The target is a DUF2442 domain-containing protein from an unclassified Lacihabitans, possibly just one domain of the full protein. The site combines a stretch of strand with neighboring helices and loops, and the binder is a 114-residue nanobody.

Target sequence: MLKINKIINIEPFQITGIFNDGQIKKLDIFPIIQNHIHHKGVKNLLNESVFNNAQLGVFGEIFWSKIVESNDNHLMDYDISPEYFYNNGENVDS

Starting nanobody: QVQLVESGGGLVQAEGSLRLSCLVSGDLFSSNALGWYRQAPGKQREFVARIDSGGNTDYADSVRGRFTISKDNSKKTLYLQMGSLQPEDTAVYYCRLMYAWSYWGQGTQVTVSS

Here is the predicted structure of the unmutated complex.
């Protein structure tokens, strides 16, 4: 199962992670946030203190807990799947 | 918007077989990884199987050799063929589209009686 094993750096708005296959990837999250900015609460990720709270999920995703609101006013997590991160991140020399 | 609708769940005897389907609306089906997850009552949701856009598959150890994930890009449908079913396979099964901000289905119940 492809997953992020460890977050090694968070620099708004980029995250670097080590995958379970040993690959190190760096993903620019800013364009992703911009594409979702119309969803209620997503702009909170542009606050650097909020962005720096990124967490590693049980399925190897990156997530931010309870920062977005659904159309029926329930708080939800924002997440980035390990597959998306792997396929869209740039390789980092170790 | 992307919507995922699971079907094919039900009641089945131990050692039986069942095929789950997940119909995905929208344009993200062919270019992204898809997967099956399950959640038994009182337990955390767990990984079952995944298939990437190139057709490479991976399975949880508990289902390897018994379950087969596949997809049909023309029908935008993800499948899980489940064989040699055991009572511990009883769960709600969810499909997942693995994009930036993952999309999940509402789930389909699978119950395996002894």
């Amino acid at each position: 199962m492809l997953k992020i094993n460890k977050i090694i750096n968070i620099e708004p708005f980029q995250i670097t992670g080590i995958f379970n296959d040993g690959q190190i990837k760096k993903l620019d999250i800013f364009p992703i946030i911009q594409n979702h900015i119309h969803h209620k609460g997503v702009k909170n990720l542009l606050n650097e203190s909020v962005f720096n709270n990124a967490q590693l999920g049980v399925f190897g995703e990156i997530f931010w807990s309870k920062i977005v609101e659904s159309n029926d006013n329930h708080l939800m997590d924002y997440d980035i799947s390990p597959e998306y991160f792997y396929n869209n991140g740039e390789n980092v020399d170790s | 918007q992307v919507q995922l609708v699971e079907s094919g769940g039900g009641l089945v005897q131990a050692e039986g077989s069942l095929r789950l389907s997940c119909l995905v609306s929208g344009d993200l089906f062919s270019s992204n990884a898809l997967g099956w997850y399950r959640q038994a009552p009182g337990k955390q949701r767990e990984f079952v199987a995944r298939i990437d856009s190139g057709g490479n598959t991976d399975y949880a150890d508990s289902v390897r050799g018994r379950f087969t994930i596949s997809k049909d890009n023309s029908k935008k449908t993800l499948y899980l063929q489940m064989g040699s079913l055991q009572p511990e396979d009883t769960a709600v099964y969810y499909c997942r589209l693995m994009y930036a901000w993952s999309y999940w289905g509402q789930g389909t119940q699978v119950t395996v009686s002894s």

Numbering runs sequentially along each chain, not by an antibody scheme. Every structure and binding outcome here is computed, and nothing was measured.

At the start, the nanobody's CDR3 makes most of the contacts, reaching the target's His36, His39, Tyr78, Asp79, Ser81 and Tyr84. Each step edits the reference, meaning the best nanobody so far, and is compared with it.

Step 1 changes arginine 96 to isoleucine and serine 102 to leucine, both in CDR3. This variant is a drop, predicted to bind far worse. Arg96 forms a salt bridge with the target's Asp79, and Ser102 hydrogen bonds to the same residue. Neither hydrocarbon side chain can do that, and no reliable pose emerges, though the blame can't be divided.

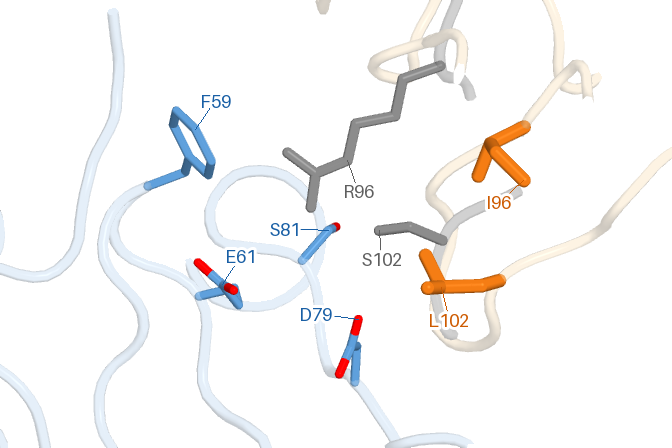
Arginine 96 to isoleucine and serine 102 to leucine near the target's Asp79, with old side chains gray, new ones orange and target residues blue. Each close-up shows one of several predicted models, with close polar atoms joined by dashes; some don't hold up in repeat predictions, and the text doesn't count them.

Step 2 takes tyrosine 99 to phenylalanine and serine 102 to glycine in CDR3. Per the model, the pair probably lowers affinity sharply. Tyr99 rests against the target's Tyr84 and makes a backbone hydrogen bond to Ser81, which phenylalanine could in principle preserve. Glycine removes the hydroxyl beside the target's Asp79 and loosens the loop, possibly explaining why the placement becomes uncertain.

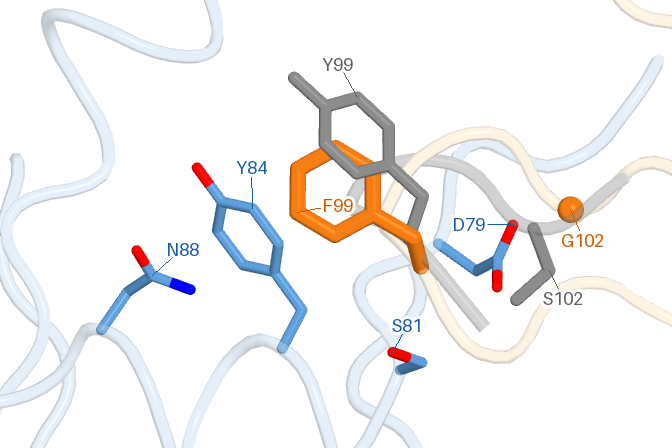
Tyrosine 99 to phenylalanine and serine 102 to glycine, overlaid on the earlier pose by the target's Asp79, Ser81 and Tyr84.

Step 3 changes tyrosine 99 to valine and alanine 100 to methionine. The variant's predicted grip is far looser than before. Both original CDR3 residues lean on the target's Tyr84. Shrinking one while enlarging the other may spoil that fit, but there is no trustworthy pose to check.

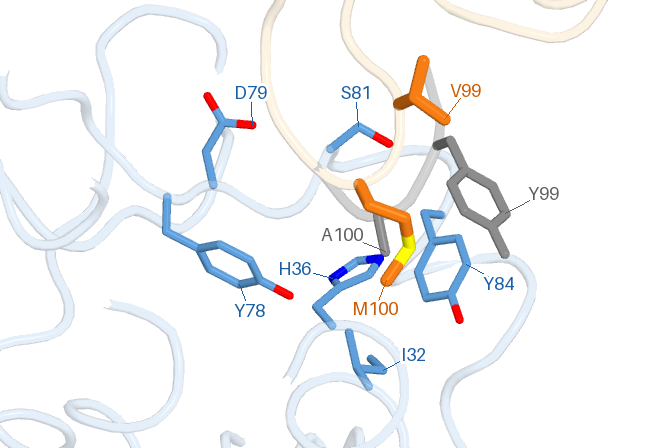
Tyrosine 99 to valine and alanine 100 to methionine, with the target's His36, Ser81 and Tyr84.

Step 4 combines aspartate 58 to tyrosine in CDR2 with tyrosine 99 to isoleucine and alanine 100 to aspartate in CDR3. In this binder, the trio boosts predicted binding and becomes the reference. Where Asp58 only grazed the target's Met1, Tyr58 lies against Met1 and Phe59. Ile99 keeps the target's Tyr84 contact and adds a backbone-to-backbone hydrogen bond with Ser81. Asp100 extends beyond the target's Tyr84 to Ile32 and His36, hydrogen bonding to His36 and, through backbone, to Tyr78.

Elsewhere, the binder's Met98 gains contact with the target's Asp79, while the binder's Arg50 leaves Met1. An aromatic ring suits a greasy patch, and a carboxylate suits a histidine, but no single edit can claim the gain.

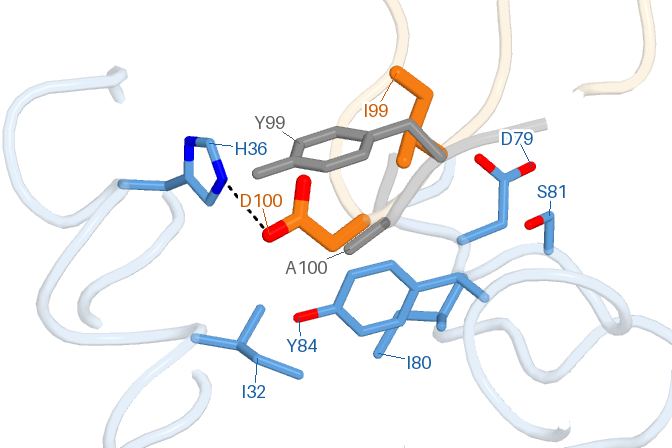
Alanine 100 to aspartate and tyrosine 99 to isoleucine among the target's Ile32, His36, Ser81 and Tyr84.

Step 5 changes arginine 50 to methionine in CDR2. This one is a drop, with far worse computed binding. Arg50 now lies against the target's Phe59, and the variant has no dependable pose. Arginine's flat, charged tip may suit that ring in a way methionine can't match.

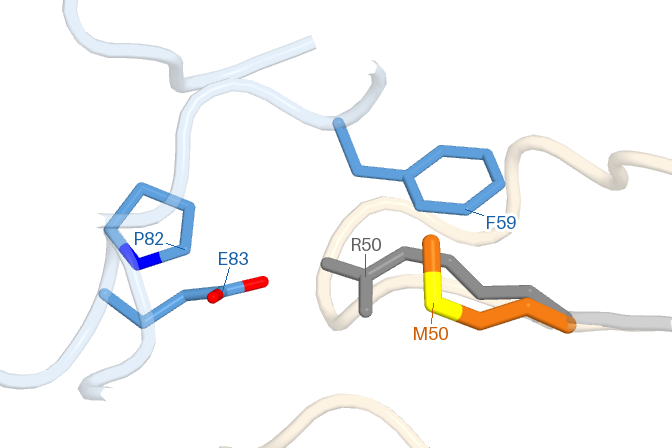
Arginine 50 to methionine, overlaid on the earlier pose near the target's Phe59 and Glu83.

Step 6 changes tryptophan 101 to methionine in CDR3. Per the model, this probably boosts affinity, so it carries forward. Met101 gives up tryptophan's contact with the target's Val42, keeps His36, His39 and Tyr78, and adds a backbone-to-backbone hydrogen bond with Asp79. The binder's Met98 also reaches the target's Ile80, and Ser102 gains a backbone hydrogen bond to the target's Asp79. A slimmer, flexible side chain plausibly lets the loop settle against the strand.

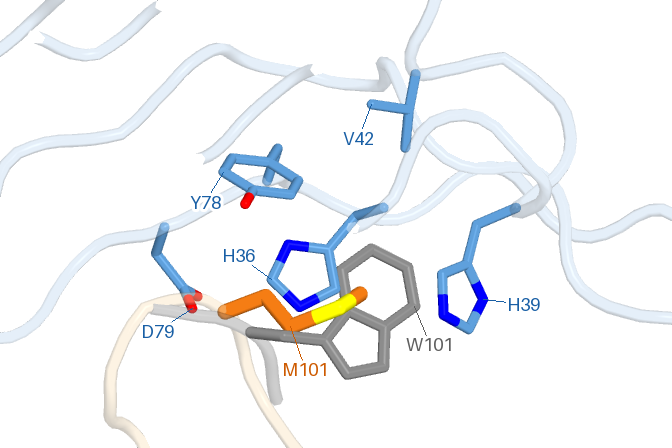
Tryptophan 101 to methionine beside the target's His36, His39, Val42, Tyr78 and Asp79.

Step 7 takes aspartate 100 to proline and methionine 101 to alanine. The modelled grip is far looser than before. The pose shifts: Pro100 takes over Met101's contacts with the target's His36, His39 and Tyr78, while Ala101 moves to the target's Val68. Both positions lose their backbone hydrogen bonds, and the binder's Ser53 loses the target's Glu83, despite some new contacts elsewhere. Proline's missing amide hydrogen and alanine's small size could both contribute.

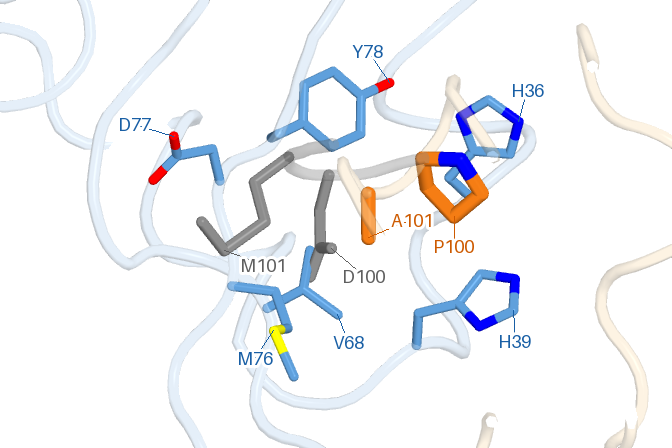
Aspartate 100 to proline and methionine 101 to alanine, with the old binder overlaid on the new pose near the target's His36, His39, Val68 and Tyr78.

Step 8 changes serine 31 to lysine in CDR1, serine 53 to lysine in CDR2 and serine 102 to lysine in CDR3. Together they greatly reduce predicted binding. Ser31 brushes the target's Glu83, Ser53 hydrogen bonds to it, and Ser102 bonds to the target's Asp79. Lysine complements those acids in charge, yet no convincing pose results, perhaps because it is too long.

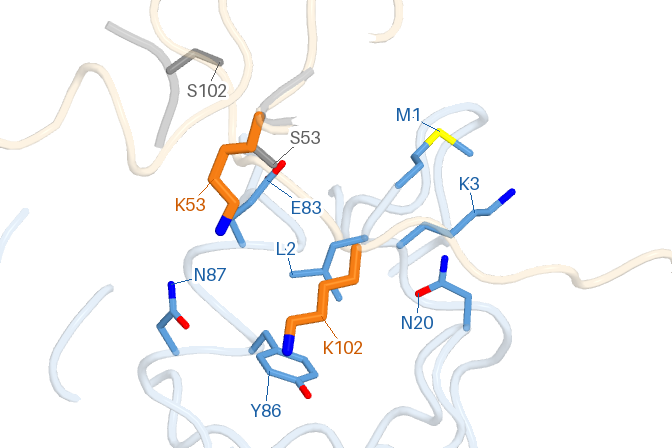
Serine 102 to lysine and serine 53 to lysine, overlaid on the earlier pose, with target residues including Glu83, Tyr86 and Asn87.

Step 9 changes serine 102 to histidine alone. The variant is a drop, expected to bind far worse. Ser102's hydrogen bonds to the target's Asp79 give way to an unresolved pose. Histidine can hydrogen bond too, so polarity alone seems insufficient here.

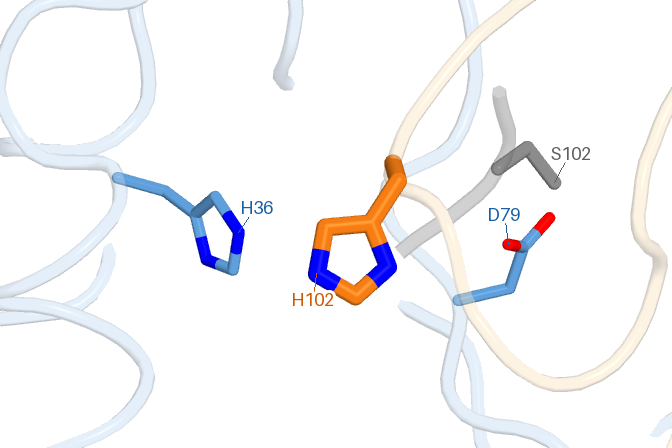
Serine 102 to histidine, overlaid on the earlier pose by the target's His36 and Asp79.

Step 10 changes isoleucine 99 to leucine. Per the model, this probably lowers affinity a great deal. Ile99 bonds through its backbone to the target's Ser81 and touches Tyr84, whereas the leucine variant can't be placed reliably. The contacts don't explain this, especially as tyrosine is tolerated here in the starting design.

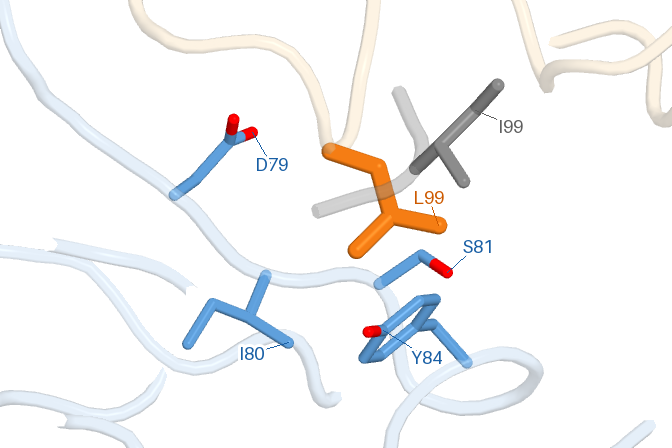
Isoleucine 99 to leucine with the target's Asp79, Ile80, Ser81 and Tyr84.

Step 11 pairs asparagine 56 to valine in CDR2 with aspartate 100 to tyrosine in CDR3. The computed grip is far looser than before. Asn56 only skims the target's Met1, while Asp100 nestles among the target's Ile32, His36 and Tyr84. Crowding by tyrosine is the likelier reason no clear pose appears, though it isn't isolated.

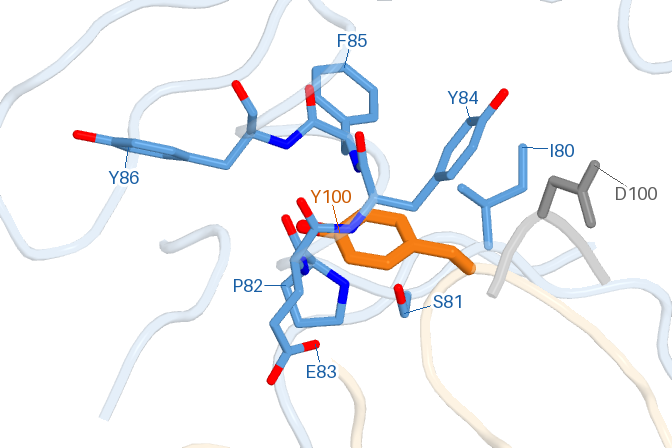
Aspartate 100 to tyrosine, overlaid on the earlier pose near target residues Ile80 through Tyr86.

Step 12 changes serine 102 to leucine by itself. In this binder, that sharply reduces predicted binding. Leucine has no hydroxyl to offer the target's Asp79, and the pose is again unreliable. This edit alone may therefore account for step 1, although the background differs.

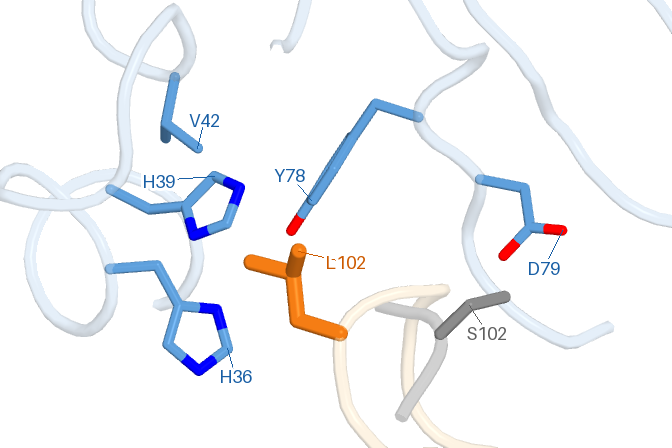
Serine 102 to leucine near the target's His36, Tyr78 and Asp79.

Step 13 combines alanine 33 to histidine in CDR1 with methionine 101 to threonine and serine 102 to lysine in CDR3. It's a drop, modelled as binding far worse, with no settled pose. Ala33 has only a glancing contact with the target's Glu83, but Met101 covers the target's His36, His39 and Tyr78, and both CDR3 residues bond to Asp79. Losing Ser102 is a likely contributor.

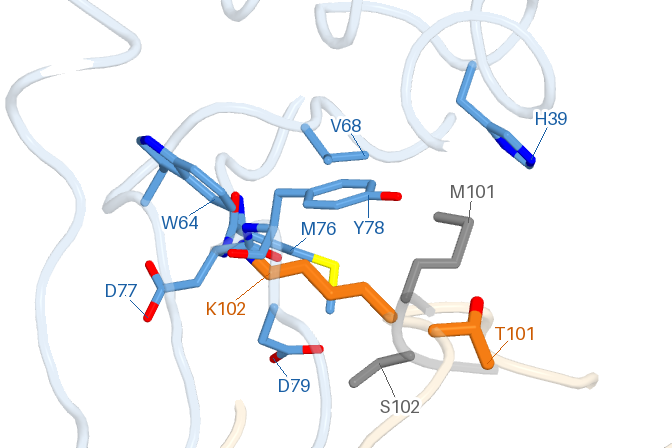
Methionine 101 to threonine and serine 102 to lysine, overlaid on the earlier pose by the target's His39, Tyr78 and Asp79.

Step 14 changes tyrosine 103 to glutamate in CDR3. Per the model, affinity probably falls steeply. Tyr103 hydrogen bonds to the target's His36, and the variant yields no credible pose. Glutamate may lack the reach, or add unwelcome charge near the binder's own Asp100.

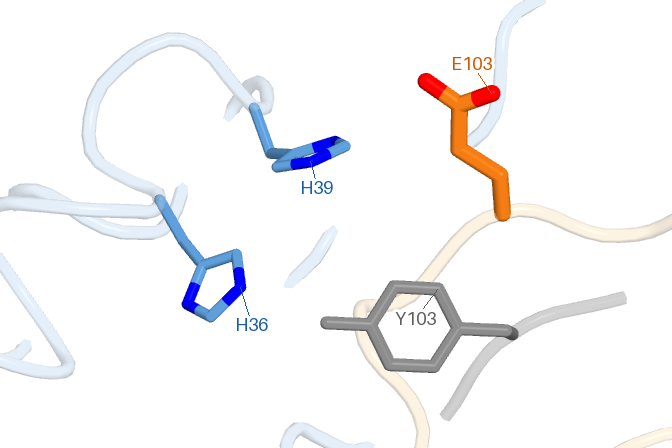
Tyrosine 103 to glutamate, overlaid on the earlier pose by the target's His36 and His39.

Step 15 takes asparagine 32 to glycine and alanine 33 to asparagine in CDR1. The predicted grip is tighter than before, making this the reference. Position 32 gives up its hydrogen bond to the target's Ser81, while position 33 goes from grazing the target's Glu83 to hydrogen bonding with it. An amide is a good donor for a carboxylate, and glycine may help the loop accommodate it, but their effects aren't separated.

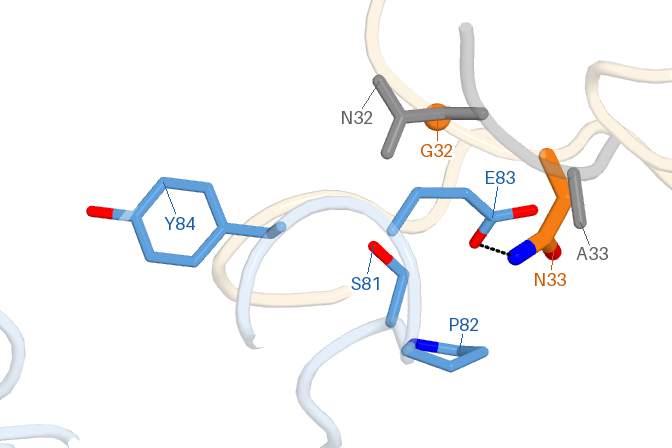
Alanine 33 to asparagine and asparagine 32 to glycine beside the target's Ser81 and Glu83.

Step 16 changes methionine 98 to histidine in CDR3. In this binder, the edit reduces predicted binding. His98 retains methionine's contacts with the target's Glu61, Asp79, Ile80 and Ser81, and even adds hydrogen bonds to Asp79 and Ser81. Those bonds may not repay the cost of stripping water from a polar ring.

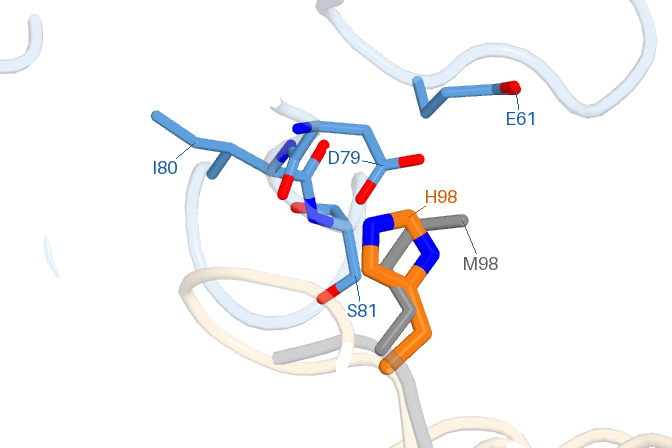
Methionine 98 to histidine against the target's Glu61, Asp79, Ile80 and Ser81.

Step 17 changes arginine 96 to asparagine in CDR3. The variant is a keeper, predicted to bind better. Arg96, originally salt bridged to the target's Asp79, by now hardly reaches it, and Asn96 makes no lasting target contact. The binder's Asn33 and Ser53, however, engage the target's Glu83 more closely, so the benefit looks indirect, perhaps from removing underused bulk.

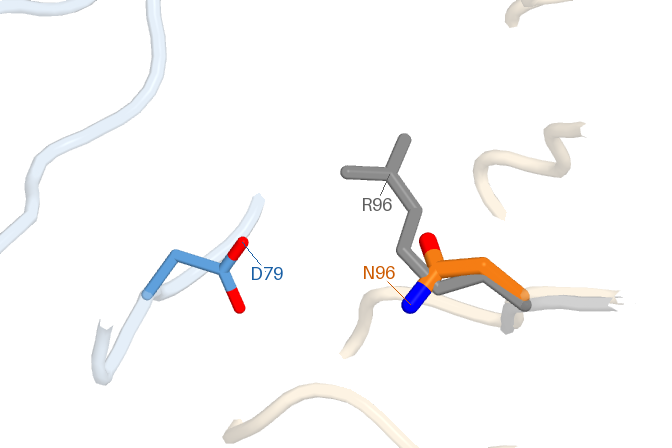
Arginine 96 to asparagine near the target's Asp79.

The best design is the step 17 variant, which carries the edits from steps 4, 6, 15 and 17. It is predicted to bind far better than the start, with a confidently modelled interface.

Final nanobody: QVQLVESGGGLVQAEGSLRLSCLVSGDLFSSGNLGWYRQAPGKQREFVARIDSGGNTYYADSVRGRFTISKDNSKKTLYLQMGSLQPEDTAVYYCNLMIDMSYWGQGTQVTVSS

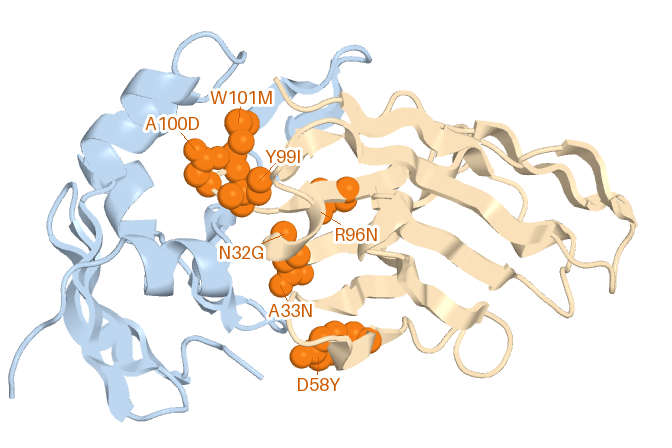
The final complex, with the target pale blue, the binder pale orange and side chains that differ from the start as orange spheres.

For this target, the predictions favor a CDR3 that hydrogen bonds through its backbone along the target's Tyr78 to Ser81. On the binder, that means flexible, nonpolar methionines at 98 and 101, isoleucine at 99 against the target's Tyr84, and compact aspartate at 100 and tyrosine at 103 toward the target's His36. Serine suits 102, beside the target's Asp79, and every variant replacing it fares far worse.

Around that core, the predictions favor small hydrogen bond donors at binder positions 33 and 53 for the target's Glu83, and Arg50 and Tyr58 against the target's Phe59. The original salt bridge from position 96 appears dispensable in the later designs. They disfavor methionine at 50, histidine at 98, leucine at 99, glutamate at 103, and combinations that put proline or a bulky residue at 100 or lysines in place of the interface serines.